Designing a minibinder against a DUF3293 domain-containing protein

The target is a DUF3293 domain-containing protein from an Actinomycetes bacterium.

Target sequence: MIDRQQLFAHYEAGIVAALDPALGDAQAAWSDPALFCVLRHEACAVLTAWNPGFEQLSDSVNQERNTRLRTRVVLSGLEYWESLNSAPDGTFIEPGYLVWGISQERACELAAAFAQFAIYWYDETGERSVIACDYAVE

Starting binder sequence: MERDKRIVLEFYLGKAEKLRKEGADEAALENLLYEAYLAFKRIGVSEEEIEVLLSKVRERFYSQ

A model of the two together, with the target as the first chain:
Amino acid sequence: MIDRQQLFAHYEAGIVAALDPALGDAQAAWSDPALFCVLRHEACAVLTAWNPGFEQLSDSVNQERNTRLRTRVVLSGLEYWESLNSAPDGTFIEPGYLVWGISQERACELAAAFAQFAIYWYDETGERSVIACDYAVE
Amino acid sequence: MERDKRIVLEFYLGKAEKLRKEGADEAALENLLYEAYLAFKRIGVSEEEIEVLLSKVRERFYSQ
Repeated sequence: MIDRQQLFAHYEAGIVAALDPALGDAQAAWSDPALFCVLRHEACAVLTAWNPGFEQLSDSVNQERNTRLRTRVVLSGLEYWESLNSAPDGTFIEPGYLVWGISQERACELAAAFAQFAIYWYDETGERSVIACDYAVE
Repeated sequence: MERDKRIVLEFYLGKAEKLRKEGADEAALENLLYEAYLAFKRIGVSEEEIEVLLSKVRERFYSQ
């Protein structure tokens, strides 16, 4: 079980970008989720199935896990965008999803189902929070 | 467009002020200005007007 302070420090250091699919792969399509939230006046969750429990898995296994997460989001009828989370020092890059129209509680349930310790939450003013999932809390 | 333009401008003015307070270098400013450029393009602002808006962001970075 990871210490709560270590969990928050790890996530708070993360750099998150999301891809607006309406613009395709143009460089202008990637930006800080906070900007998207203020423009849409809408909250969102950023979550991933990559490297559950901070355990390093192969890219192919992680991609399969992300595919399963995306499928759950699609079957729930939710809009999602692709995201990338990275360390400031470049030590990791994790693909994930920005999900619109989901409650914070439901997003945590999804992340926990994929053994993730936390999610990023952005409110409609663009303020980012790290929300620990129930099983990751001491 | 005027609402979105205001939102994007205020977003990047805030980031420029944060960089200034943190003592960030000019490379950080240039990266921020490029991000702002892309954001203004996304909402349909003309190249000419973007230059004006970016100058405001740059001035915020150097302001004391």

All structures and binding effects described here were computed, and none was measured.

1. The opening round changed the binder's A to N at position 39, in helix 2. According to the prediction, this made the binder better at holding the target. Alanine had only grazed the target's L35, whereas asparagine rested against it and hydrogen-bonded to the target's S31. A small amide probably suits this spot, where a polar loop residue adjoins a hydrophobic helix. The variant became the running best.

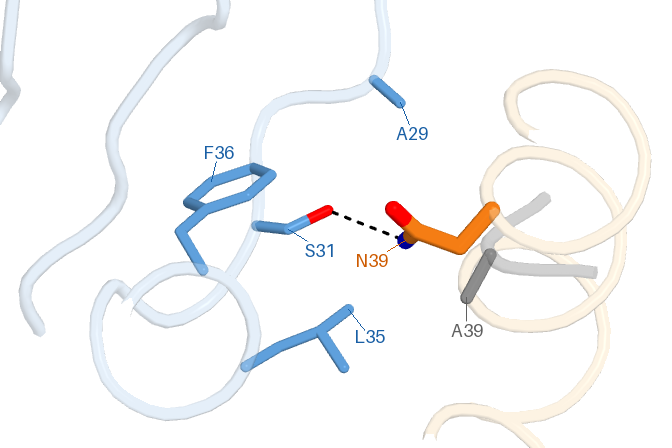
A to N at binder position 39 is shown near target A29, S31, L35 and F36, with the old side chain gray, the new one orange and the target's residues blue. Dashes in these pictures mark polar contacts in a single prediction; the text goes by what most predictions agree on, which may be fewer bonds.

2. Three edits in helix 1 came together: D to E at position 4, F to Y at 11 and K to R at 15. Of the two designs, the running best was predicted to be much the better binder. Its D4 lay against target L39, its F11 covered target D32, A34 and L35, and its K15 formed a salt bridge with D32. Although each edit was chemically conservative, the variant could not be placed reliably on the target, and it was dropped.

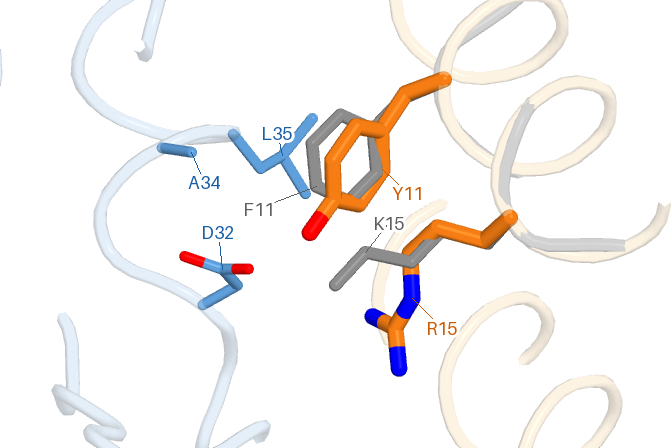
F to Y at 11 and K to R at 15 are overlaid on the earlier pose, beside target D32, A34 and L35.

3. This round combined D to E at position 4, E to Q at 35 and N back to A at 39. In simulations of the complex, the variant bound far less favorably than the running best, and its position was uncertain. The binder's E35 had only brushed target W30, S31 and D32, while alanine at 39 could not keep the hydrogen bond to S31. Yet the starting design had managed with that alanine, so the other edits probably contributed.

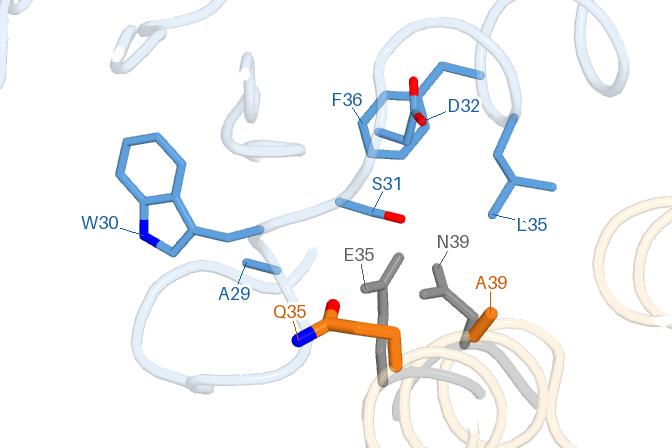
N to A at 39 and E to Q at 35 are shown with target A29, W30, S31, D32, L35 and F36.

4. With R to W at position 42, in helix 2, the modelled complex seemed more loosely bound. Arginine had formed a salt bridge with the target's D20 while lying along L23 and F36. Tryptophan touched D20 and L23 but lost both the bridge and the contact with F36. The site appears to reward a side chain that pairs a polar tip with a hydrophobic body of the right shape, so R42 stayed.

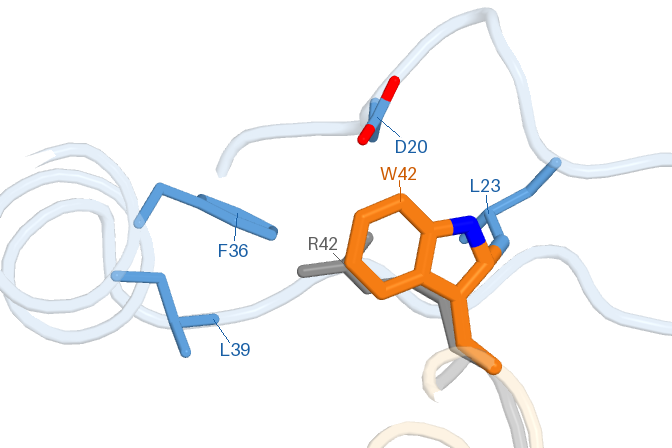
R to W at 42 is shown among target D20, L23, F36 and L39.

5. Changing D to W at position 4 was predicted to make the binder much worse at holding the target. Aspartate had sat against the target's L39, and with tryptophan no dependable binding arrangement emerged. A hydrophobic neighbor might seem to invite an aromatic ring, but there may be too little room here. Because this edit came alone, it showed that position 4 itself was sensitive.

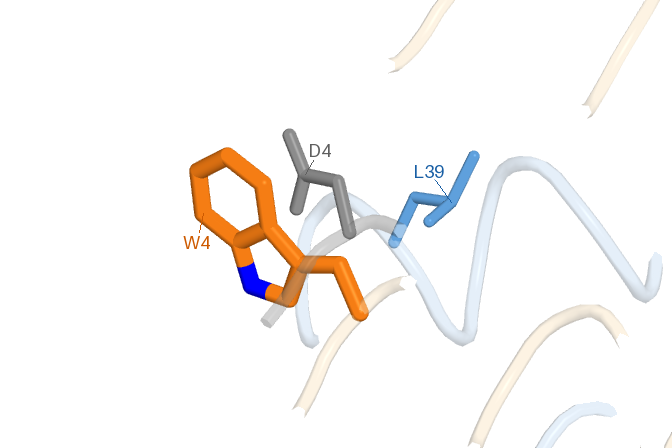
D to W at 4 is shown beside target L39.

6. Between the running best and a variant with R to W at position 3, the prediction strongly favored the running best. Arginine had reached from helix 1 to hydrogen-bond with the backbone of target L39, whereas tryptophan hardly met that residue. New contacts from binder K15 to target D32 and binder E35 to target S31 did not compensate. A long, flexible donor is probably needed to reach this backbone.

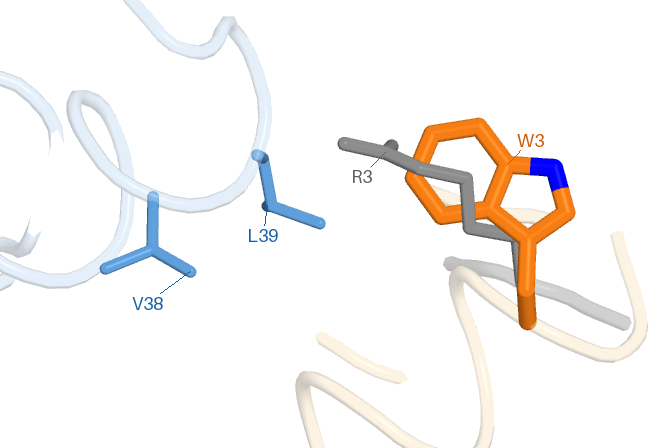
R to W at 3 is shown with target V38 and L39.

7. The next variant carried D to V at position 4, V to F at 8 and E to Q at 35. In simulations it bound far less favorably than the running best, with no trustworthy placement on the target. The binder's D4 and V8 had both leaned on target L39. A branched residue and a large ring may have crowded that leucine, although no one edit could be blamed. None was kept.

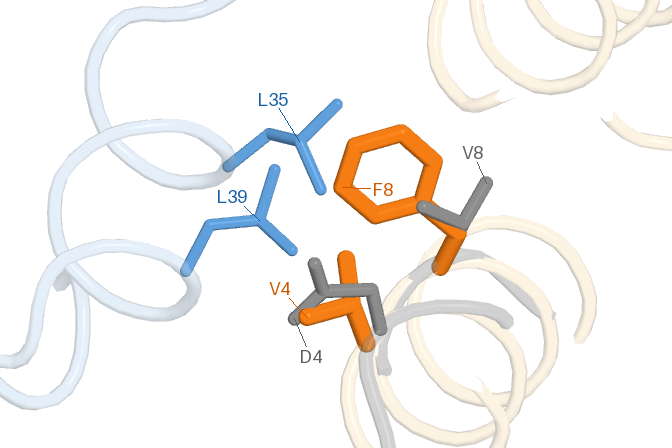
V to F at 8 and D to V at 4 are overlaid on the earlier pose, near target L35 and L39.

8. With F to W at position 11, R to Y at 42 and I to V at 43, the predicted complex seemed more tightly bound. W11 covered target D32, A34 and L35, as phenylalanine had. Y42 replaced the salt bridge to target D20 with a hydrogen bond, kept L23 and F36, and also reached L39. V43 met target L39 too, where isoleucine had made no steady contact. The binder's V8 lost touch with L39, and its K15 lost the salt bridge to D32. Tyrosine plausibly supplied the polar tip and fit that tryptophan had lacked at 42, but the credit belonged to the set, which became the running best.

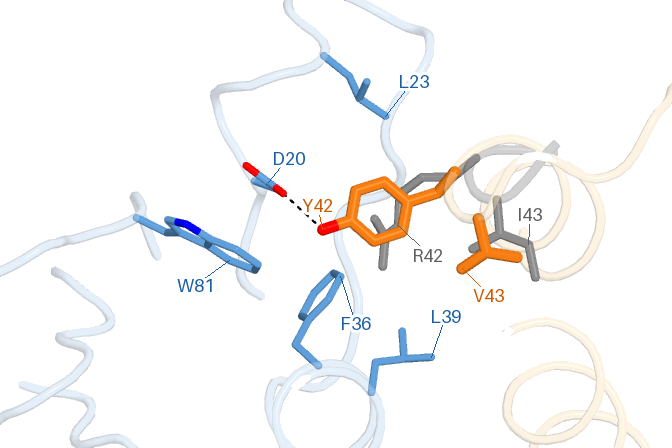
R to Y at 42 and I to V at 43 are shown with target D20, L23, F36, L39 and W81.

9. According to the prediction, R to E at position 60 left the binder about as good at holding the target as before. Neither side chain, out on helix 3, made lasting contact with the target, which probably explains why even a charge reversal mattered so little. The edit was not carried forward.

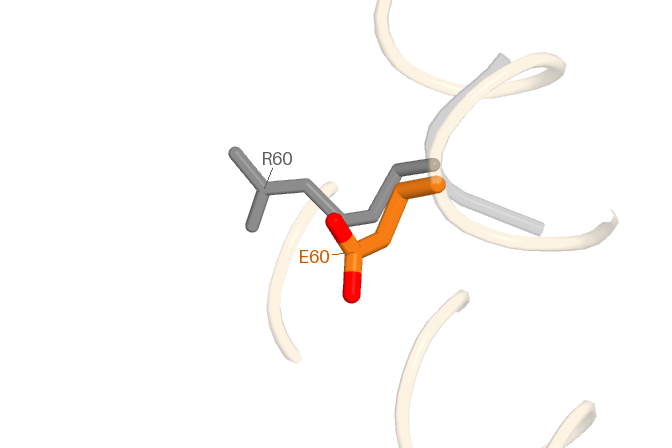
R to E at 60 is shown, with no target residue near enough to be drawn.

10. This round made the edits D to K at position 4, W to Y at 11 and N to A at 39. Of the two designs, the running best was the better predicted binder by a wide margin. K4 still touched target L39, but Y11 kept only L35, giving up D32 and A34. A39 lost the hydrogen bond to target S31 and scarcely reached L35. The binder's R3 also lost its hydrogen bonds to the backbone of target V38 and L39. The damage thus seemed spread across both helices.

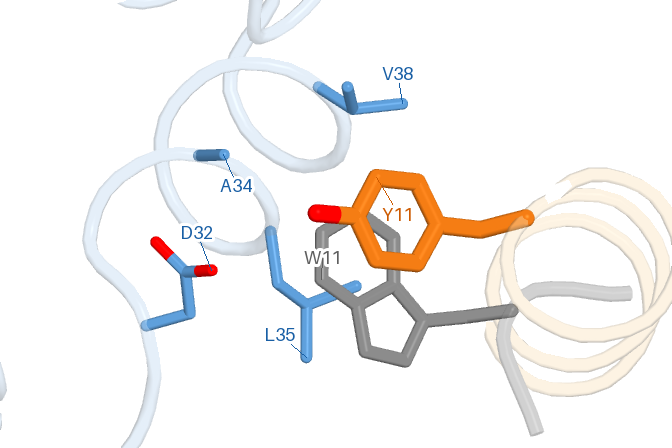
W to Y at 11 is shown against target D32, A34, L35 and V38.

11. A variant with Y to L at position 12, E to P at 35 and Y to F at 42 bound far less favorably than the running best in simulations. It had no reliable bound position. The binder's Y12 and E35 had only skimmed the target near S31, but proline can disrupt a helix, and phenylalanine lacks the hydroxyl that Y42 offered to target D20. Either could have contributed.

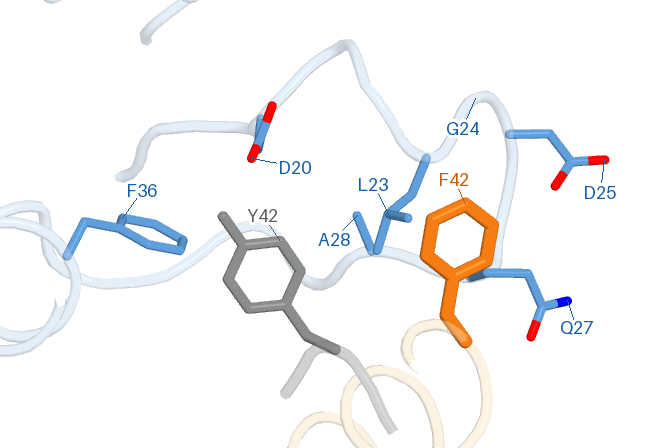
Y to F at 42 is overlaid on the earlier pose, with target D20, L23, G24, D25, Q27, A28 and F36.

12. With Y to V at position 12, E to D at 35 and N to P at 39, the modelled complex seemed much more loosely bound. V12 lost the tyrosine's light touch on target S31 and L35, and D35 lay against target A29. P39 still met L35 but could not hydrogen-bond to S31. The binder's R3 lost its backbone bonds, and its W11 lost target A34. Fresh contacts elsewhere, including a hydrogen bond from binder Y42 to target R40, did not make up the difference, perhaps because proline distorted helix 2.

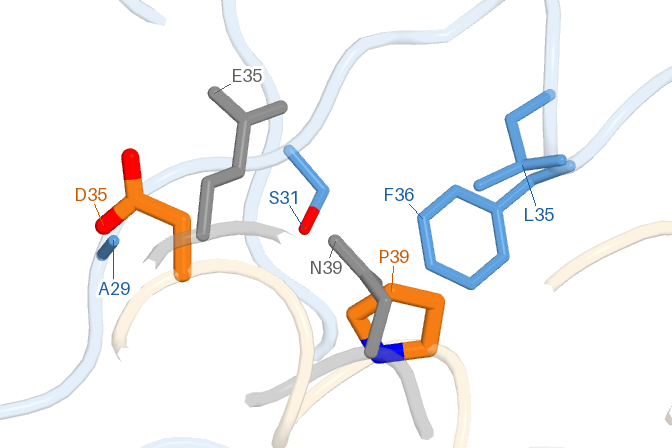
N to P at 39 and E to D at 35 are shown with target A29, S31, L35 and F36.

13. The edit I to V at position 7, in helix 1, was predicted to make the binder no better or worse at holding the target. Valine nestled against target V38 and L39 just as isoleucine had, suggesting that the extra carbon was dispensable. Elsewhere, binder L38 gained contact with target A28, and binder K41 lost a hydrogen bond to target Q27. The running best stood.

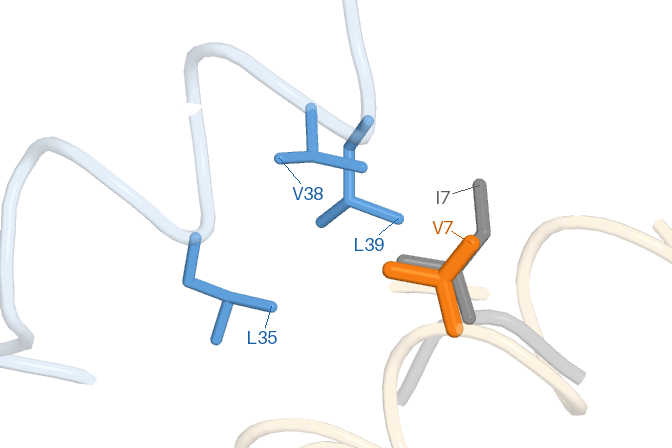
I to V at 7 is shown beside target L35, V38 and L39.

14. Helix 2 received E to D at position 35, L to Y at 38 and Y to F at 42. Of the variant and the running best, the latter was predicted to bind far better, and the variant's placement was uncertain. The binder's L38 had rested on target A29, in a loop that may not accommodate a tyrosine ring. F42 again lacked a hydroxyl for target D20, though its effect was never tested alone.

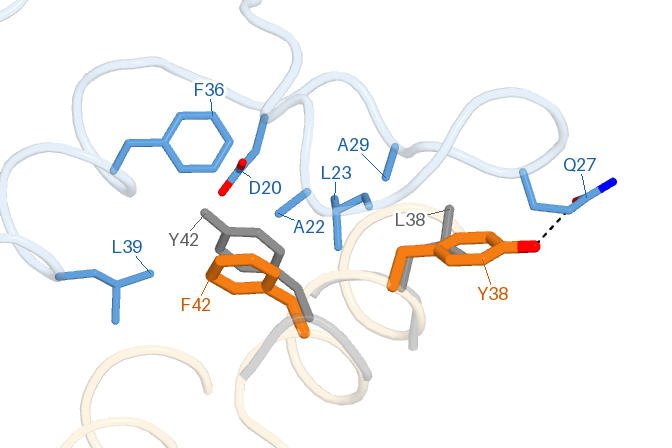
Y to F at 42 and L to Y at 38 are shown with target D20, A22, L23, Q27, A29, F36 and L39.

15. Helix 1 received D to F at position 4, I to Y at 7 and Y to N at 12. In simulations, this variant bound much less favorably than the running best and found no convincing fit. Rings now replaced the compact D4 and I7 that had met the target around V38 and L39. Crowding there would agree with round 5, but the loss of the binder's Y12 could also have mattered.

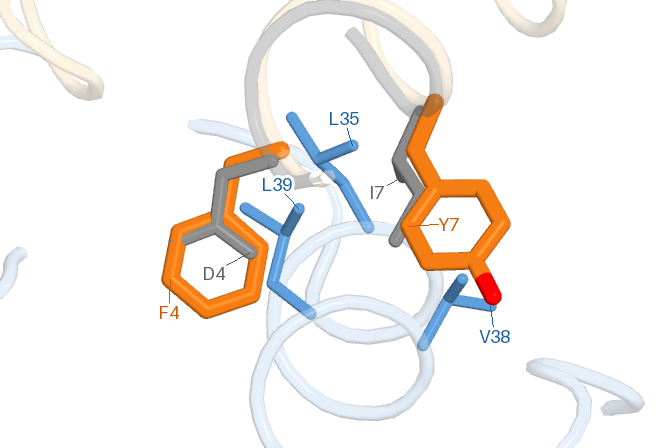
I to Y at 7 and D to F at 4 are shown near target L35, V38 and L39.

16. With I to V at position 7, K to E at 18 and Y to K at 34, the predicted complex seemed more tightly bound. V7 kept target V38 and L39, and the shifts elsewhere matched those of round 13. Since valine alone had been neutral, the gain probably involved the other edits. However, neither position 18 nor 34 steadily touched the target in the running best or the variant, so the contacts did not explain it. All three edits were carried forward.

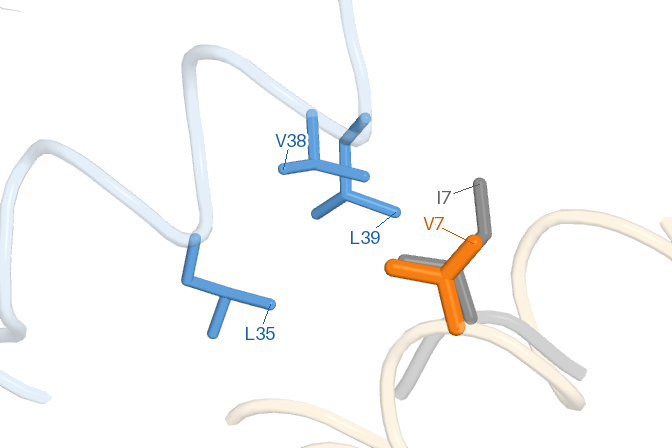
I to V at 7 is shown against target L35, V38 and L39.

17. According to the prediction, R to I at position 3, V to S at 8 and L to P at 38 together made the binder far worse at holding the target. No credible bound arrangement was found. Isoleucine could not replace arginine's hydrogen bonds to the backbone of target V38 and L39, and serine offered L39 less hydrophobic surface. Proline may also have bent helix 2 where leucine had met target A28 and A29.

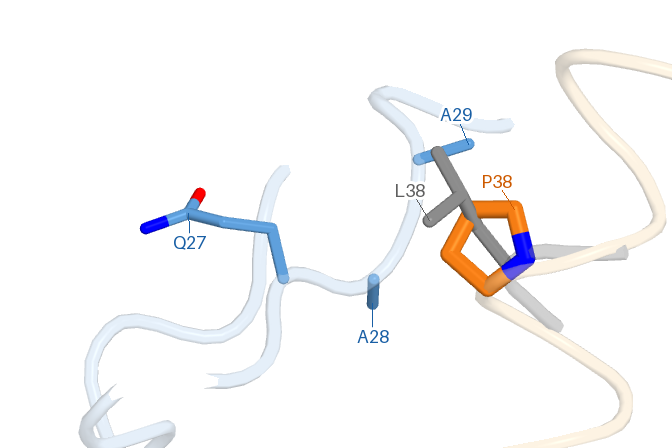
L to P at 38 is overlaid on the earlier pose, beside target Q27, A28 and A29.

18. This round combined R to F at position 3, W to V at 11 and Y to A at 12. Of the two designs, the running best was by far the better predicted binder, and the variant could not be positioned with confidence. Phenylalanine had no side-chain donor for the target's backbone. The smaller residues at 11 and 12 probably also left much of the surface around target L35 uncovered.

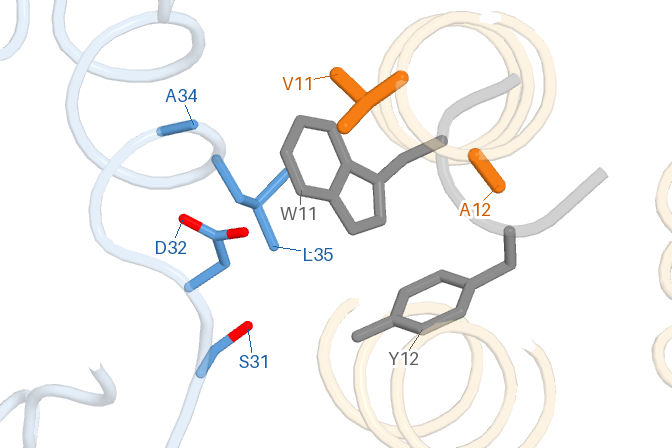
W to V at 11 and Y to A at 12 are shown with target S31, D32, A34 and L35.

The best design overall came from round 16. It carried V7, W11, E18, K34, N39, Y42 and V43, and was predicted to bind far better than the start, with a confidently modelled interface.

Final binder sequence: MERDKRVVLEWYLGKAEELRKEGADEAALENLLKEAYLNFKYVGVSEEEIEVLLSKVRERFYSQ

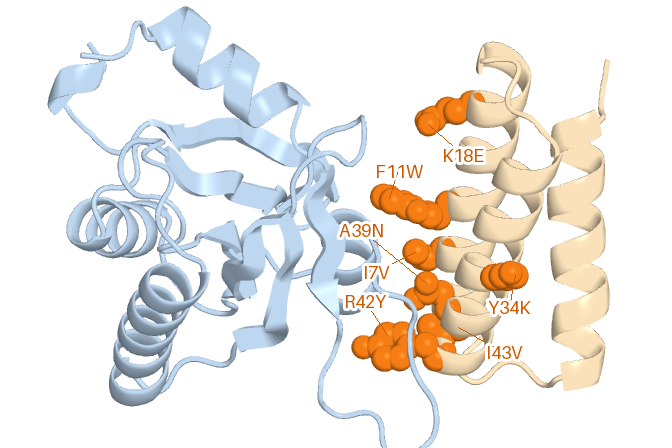
The final complex is shown with the target pale blue, the binder pale orange and the side chains that differ from the start as orange spheres.

The predictions favor a binder that uses helices 1 and 2 to cover the target's hydrophobic stretch from A34 to L39 and to hydrogen-bond around its edges. Around target V38 and L39, they favor compact side chains: aspartate at binder position 4, valine or isoleucine at 7, and valine at 8 and 43. Arginine at 3 reaches the backbone of that same stretch, and a broad aromatic, tryptophan in the best design, suits position 11 over target D32, A34 and L35.

On helix 2, they favor leucine at 38 against target A28 and A29, and asparagine at 39, which joins the binder's E35 in hydrogen-bonding to target S31. Position 42 appears to need a polar tip for target D20 and a body that fits L23 and F36, as tyrosine or arginine provided.

The clearest thing to avoid is tryptophan at 3, 4 or 42, each of which weakened predicted binding on its own. On the less direct evidence of combined edits, the predictions also disfavor other replacements of D4, rings at 7, 8 or 38, smaller residues at 11 and 12, phenylalanine at 42, and proline within helix 2.